# Designing a minibinder against bacterial pyruvate kinase

This site on bacterial pyruvate kinase posed a problem of mixed chemistry: a helix bearing leucines and a tryptophan lay beside strands carrying both positive and negative charges. An 86-residue minibinder had to span both surfaces while competing with water for their polar groups.

Target sequence: MKVIIDRFEGNFAVCEKQDRTMINIEKSKIPEESKEGDVLNIVDGEISIDIEETNKRKKEIEELTKDLWK

Starting binder: SREEKARLSRELKRIVELFERAEGLEDVEGTGEKVRSVFKAFGVSRTTARELAKTLVKRAEEKARERGIPPEYAEYFKDLLEAMFQ

Folding the sequences together gives this model.
Amino acid sequence: MKVIIDRFEGNFAVCEKQDRTMINIEKSKIPEESKEGDVLNIVDGEISIDIEETNKRKKEIEELTKDLWK
Amino acid sequence: SREEKARLSRELKRIVELFERAEGLEDVEGTGEKVRSVFKAFGVSRTTARELAKTLVKRAEEKARERGIPPEYAEYFKDLLEAMFQ
Repeated sequence: MKVIIDRFEGNFAVCEKQDRTMINIEKSKIPEESKEGDVLNIVDGEISIDIEETNKRKKEIEELTKDLWK
Repeated sequence: SREEKARLSRELKRIVELFERAEGLEDVEGTGEKVRSVFKAFGVSRTTARELAKTLVKRAEEKARERGIPPEYAEYFKDLLEAMFQ
């Protein structure tokens, strides 16, 4: 399962699932370097950062906004 | 799709241009509702909408500072962000 970190609230990361619903994941269960916008991969209760999908998503957002700064 | 992303980018640019040309708050009144309508029309997820809205607010704040536009712009920028997540 893949989720996107929307924001941090207290001891939880609030994450968006692919069906657009939100779940809370304890910060102790995710990599310490995790940031808003990172894609997490959840497999059998183990949670890691999907670096490839995270970078792909960041490029897409950059393309949407690149002309806004000109 | 690529074409949908291009259309979305153009709409966001048009919104930024309104802030660039604004001489007062009345020139950007209702922009928050316009932004929400654009995100809804293009099916932008909540998390992506939040990221894009932060970019719009940052750009609008930079323009306000560069042009000496009244400080109530900052409150309007916050309202724009909050409207995205109601």

All structures were computer-generated, and binding effects were predicted from them rather than measured. Each candidate carried one binder substitution and was compared with its parent, the incumbent, meaning the best design so far.

## Helix 3 and the loop before it

Changing Glu51 to Tyr, in binder helix 3, was predicted to worsen recognition of the target. The glutamate had formed a salt bridge with target Arg57, which neutral tyrosine could not replace. That loss probably mattered, but the candidate could not be positioned reliably, leaving its contacts unknown.

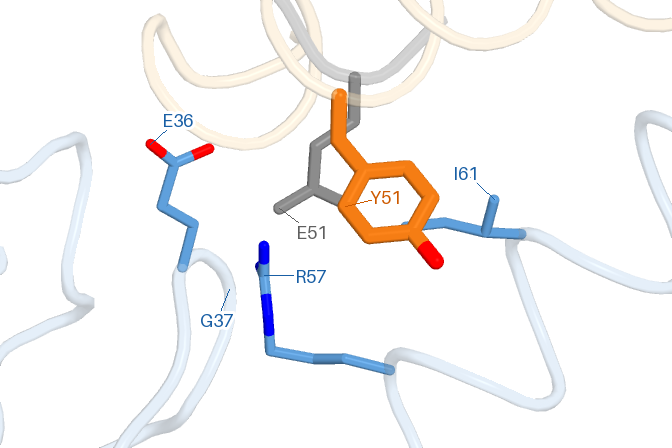
Glu51 to Tyr, with the old side chain gray, the new one orange, and target Glu36, Gly37, Arg57 and Ile61 blue. In every panel, a dashed line is a polar contact in that particular model; a bond that most other predictions lack is treated as absent in the text.

My read of the prediction for Gly43 to Asp, in the binder's loop, was a large gain in affinity. Aspartate kept glycine's backbone hydrogen bond to target Arg20 and added a salt bridge to it, the likeliest source of the gain. Nearby, binder Arg46 gained contacts with target Asp6 and Met22, while binder Thr47 lost some with target Asp6 and Glu16. This candidate became the incumbent.

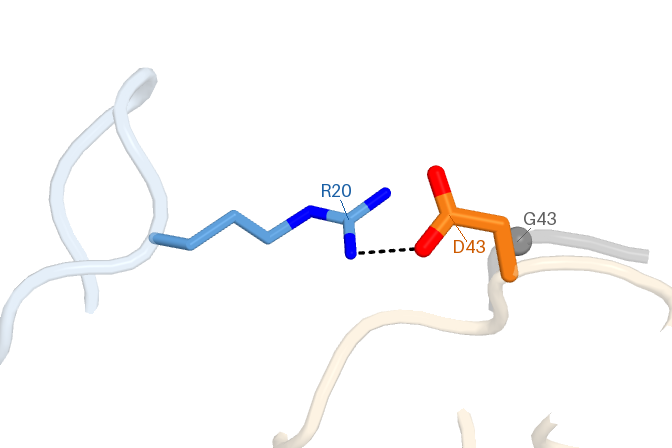
Gly43 to Asp, beside target Arg20.

Glu62 to Phe, in helix 3, rendered the binder less sticky in the model. Glutamate had hydrogen-bonded to target Trp69, whereas phenylalanine found no lasting contact. Aromatic rings can stack with tryptophan, but only when the geometry allows it.

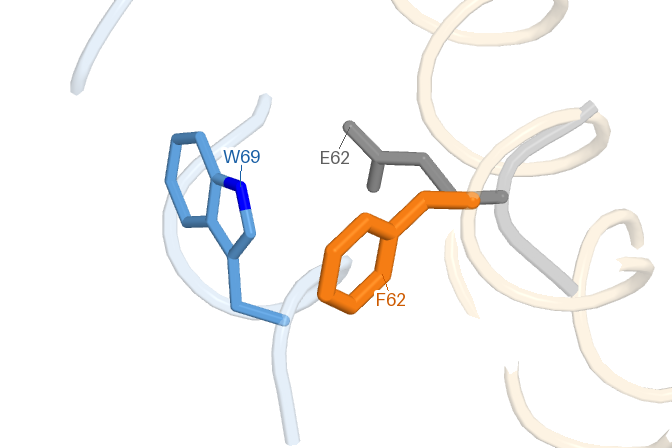
Glu62 to Phe, with target Trp69.

Val44 to Glu, in the loop, appeared to impair predicted binding severely. Valine had only grazed target Arg20. Glutamate made a backbone hydrogen bond to it, but the binder shifted: its Lys5 lost a salt bridge with target Glu60, and its Lys5 and Leu8 left target Leu64. New contacts elsewhere apparently could not compensate.

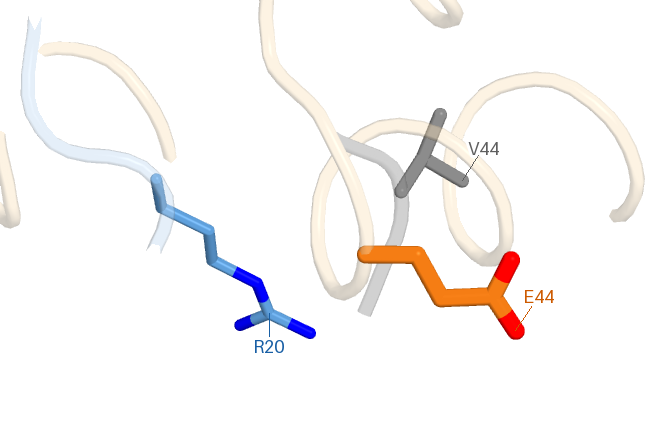
Val44 to Glu, with target Arg20.

## The hydrophobic patch and its polar surroundings

With Leu52 changed to Ser in helix 3, recognition was expected to deteriorate sharply. Leucine had nestled against target Ile61 and Leu64, whereas small, polar serine scarcely reached them. Binder helix 1 also traded contacts with target Leu64 for others with target Leu68, suggesting that the lost bulk had supported the wider interface.

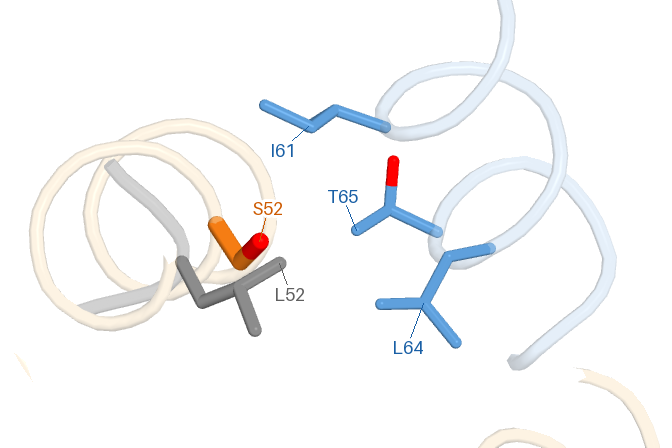
Leu52 to Ser, with target Ile61, Leu64 and Thr65.

For Ser45 to Asp, in the loop, I read the prediction as no real difference in affinity. Both side chains rested against target Arg20. Aspartate brought negative charge close to target Glu16, a cost perhaps offset by renewed contacts between binder Thr47 and target Asp6. The incumbent kept serine.

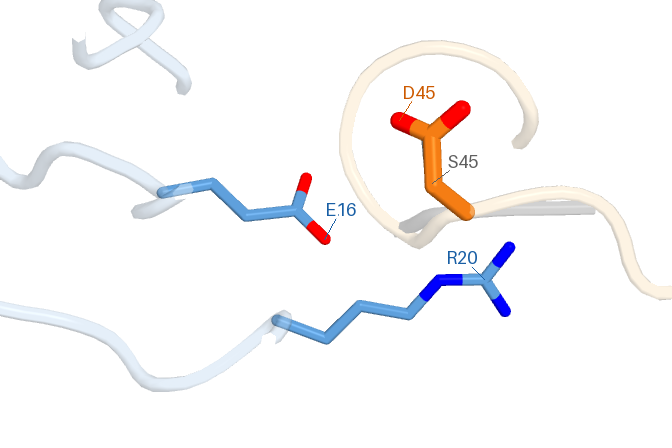
Ser45 to Asp, with target Glu16 and Arg20.

Glu62 to Tyr left the modelled binder less sticky. Like phenylalanine, tyrosine gave up the hydrogen bond to target Trp69 and made no persistent contact. Adding a hydroxyl to the ring seemed a poor replacement for a carboxylate on a flexible side chain.

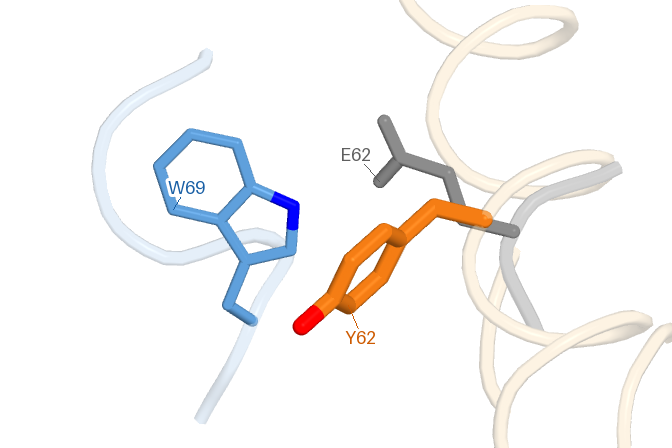
Glu62 to Tyr, with target Trp69.

Leu8 to Ala, in helix 1, appeared to weaken computed binding greatly. Leucine had lain against target Leu64, but alanine had no stable partner, and binder Ser9 and Leu12 also lost their packing there. Trimming one side chain probably loosened a whole hydrophobic cluster.

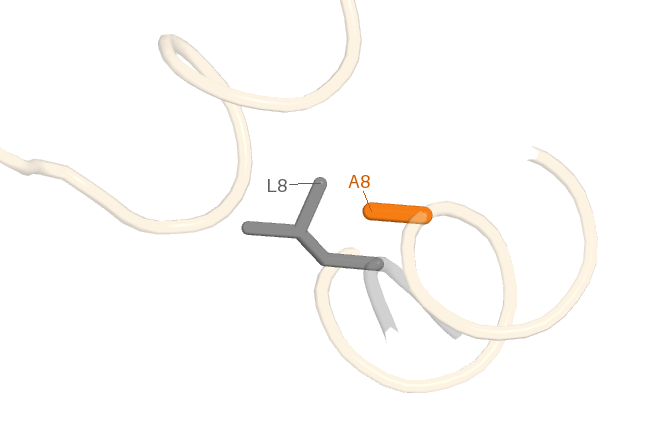
Leu8 to Ala, with the old binder superimposed on the new pose and no target residue near enough to draw.

On changing Arg59 to Lys in helix 3, recognition was predicted to decline. Both residues hydrogen-bonded to the backbone of target Leu68 and pressed against target Leu68 and Trp69. The contacts therefore did not explain the loss, though keeping the positive charge was evidently insufficient.

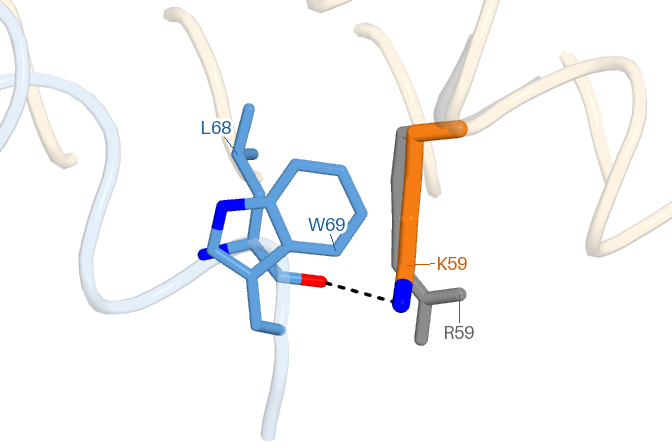
Arg59 to Lys, with target Leu68 and Trp69.

My read on the neighbouring Lys58 to His was essentially unchanged predicted affinity. Histidine leaned on target Trp69 as lysine had, suggesting that either a ring or a chain of methylene groups could supply that surface. Lysine was retained.

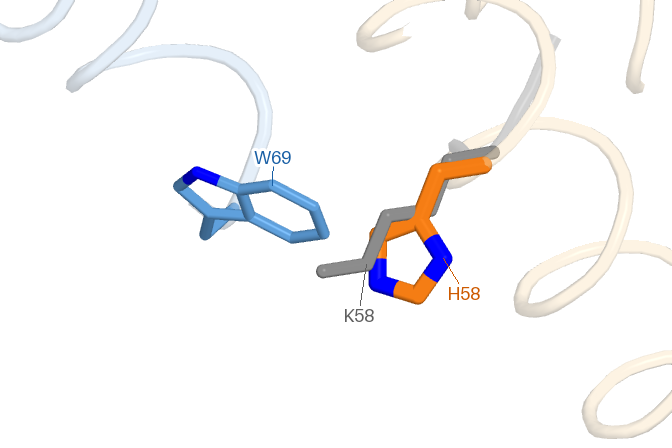
Lys58 to His, beside target Trp69.

Leu56 to Ser, also in helix 3, made the binder far less sticky in the calculation. Leucine had only brushed target Leu68, and serine's contacts were similarly marginal. However, binder Lys5 and Ser9 lost their hold on target Leu64, while binder Val16 and Glu20 met target Trp69. I inferred that leucine had helped keep the binder's helices aligned.

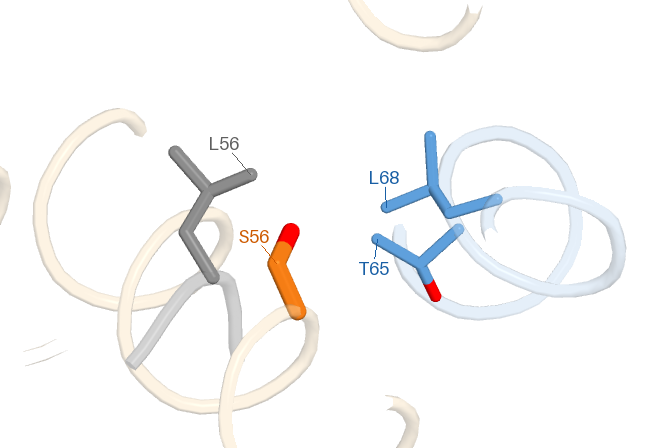
Leu56 to Ser, with target Thr65 and Leu68.

## Across the binder's loop and helices

Val44 to Tyr appeared to damage predicted binding badly. The ring only skimmed target Arg20 and Leu64, while binder Leu12 and Arg50 lost packing against target Leu64 and Asp6, respectively. Together with the glutamate result, this suggested that compact valine helped seat the loop despite making little target contact itself.

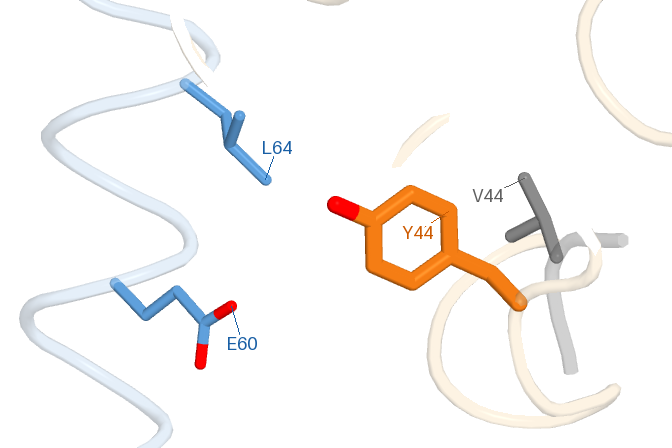
Val44 to Tyr, with target Glu60 and Leu64.

With Ser45 changed to Gly, recognition was expected to fall steeply. Serine's packing against target Arg20 dwindled to a faint touch, and binder Lys5 and Leu12 came away from target Leu64. Since aspartate had been tolerated, the position probably needed a side chain, either for contact or to limit the loop's flexibility.

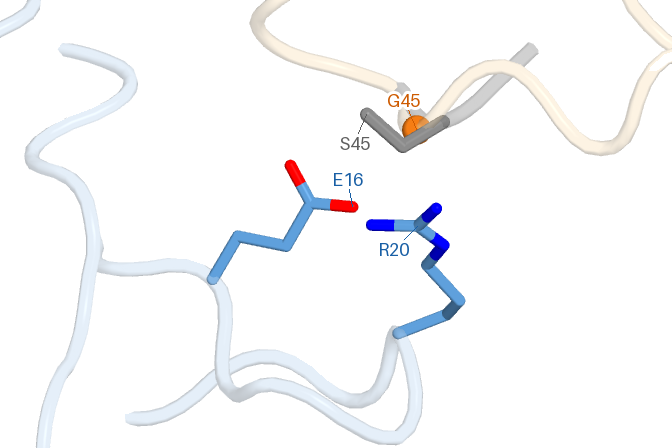
Ser45 to Gly, with target Glu16 and Arg20.

For Arg21 to Glu, in helix 1, my read was no real difference in computed affinity. Neither residue engaged the target consistently, which plausibly explained why even a charge reversal mattered so little. The incumbent kept arginine.

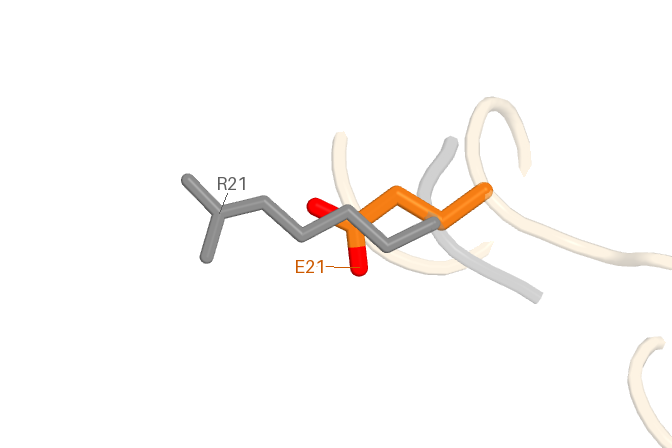
Arg21 to Glu, with no target residue near enough to draw.

Thr55 to Ile, in helix 3, rendered the modelled binder stickier. Both residues sat against target Thr65 and Trp69, but isoleucine kept the branched shape while offering more nonpolar surface, probably a better match for the tryptophan. Elsewhere, binder Thr47 regained its hydrogen bond and packing with target Asp6, and binder Leu52 lost its packing against target Leu64. This candidate became the incumbent.

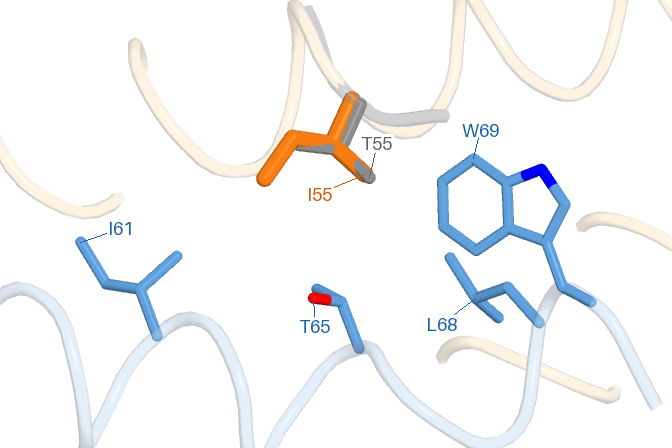
Thr55 to Ile, with target Ile61, Thr65, Leu68 and Trp69.

Glu62 to Phe, now alongside binder Ile55, appeared to impair predicted binding. Glutamate had both hydrogen-bonded to target Trp69 and rested against it. Phenylalanine maintained neither interaction, and binder Ile55 lost contact with that ring too, again suggesting that glutamate suited this edge of the patch better.

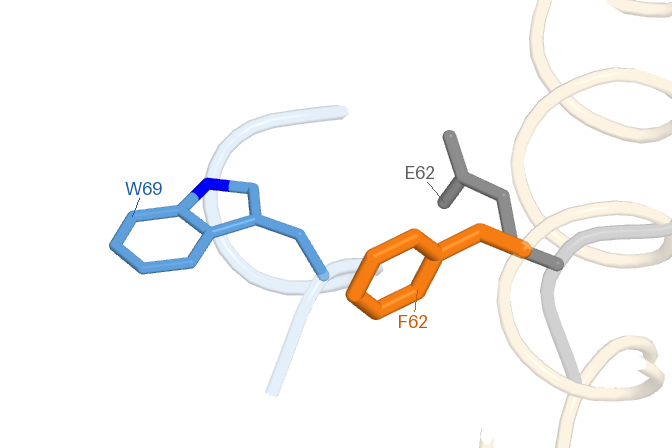
Glu62 to Phe in the Ile55 binder, with target Trp69.

## The interface as a whole

The best design combined Gly43 to Asp with Thr55 to Ile. It was predicted to bind far better than the starting design, and its interface was modelled with confidence.

Final binder: SREEKARLSRELKRIVELFERAEGLEDVEGTGEKVRSVFKAFDVSRTTARELAKILVKRAEEKARERGIPPEYAEYFKDLLEAMFQ

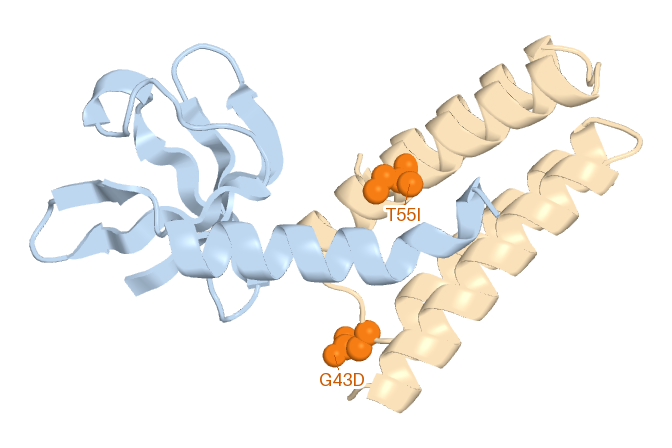
The final complex, with the target pale blue, the binder pale orange, and side chains that differ from the start as orange spheres.

On the charged side of the site, the predictions favored complementary charges: binder Asp43 facing target Arg20, and binder Glu51 facing target Arg57. Binder Thr47, Thr48, Arg50 and Lys54 added hydrogen bonds or salt bridges, although no substitution tested them.

Along the target's helix, they favored substantial nonpolar side chains, with binder Leu8 against target Leu64, binder Leu52 near target Ile61, and binder Ile55 against target Thr65 and Trp69. Around target Leu68 and Trp69, they preferred arginine over lysine at binder position 59, and glutamate over either aromatic residue tried at 62.

The predictions tolerated Glu21, Asp45 or His58 in the binder. They argued against shrinking its leucines at 8, 52 and 56, or placing tyrosine at 51, glycine at 45, or glutamate or tyrosine at 44. Binder Val44 and Leu56 hardly met the target, yet both were favored, probably because they held the contacting residues in place.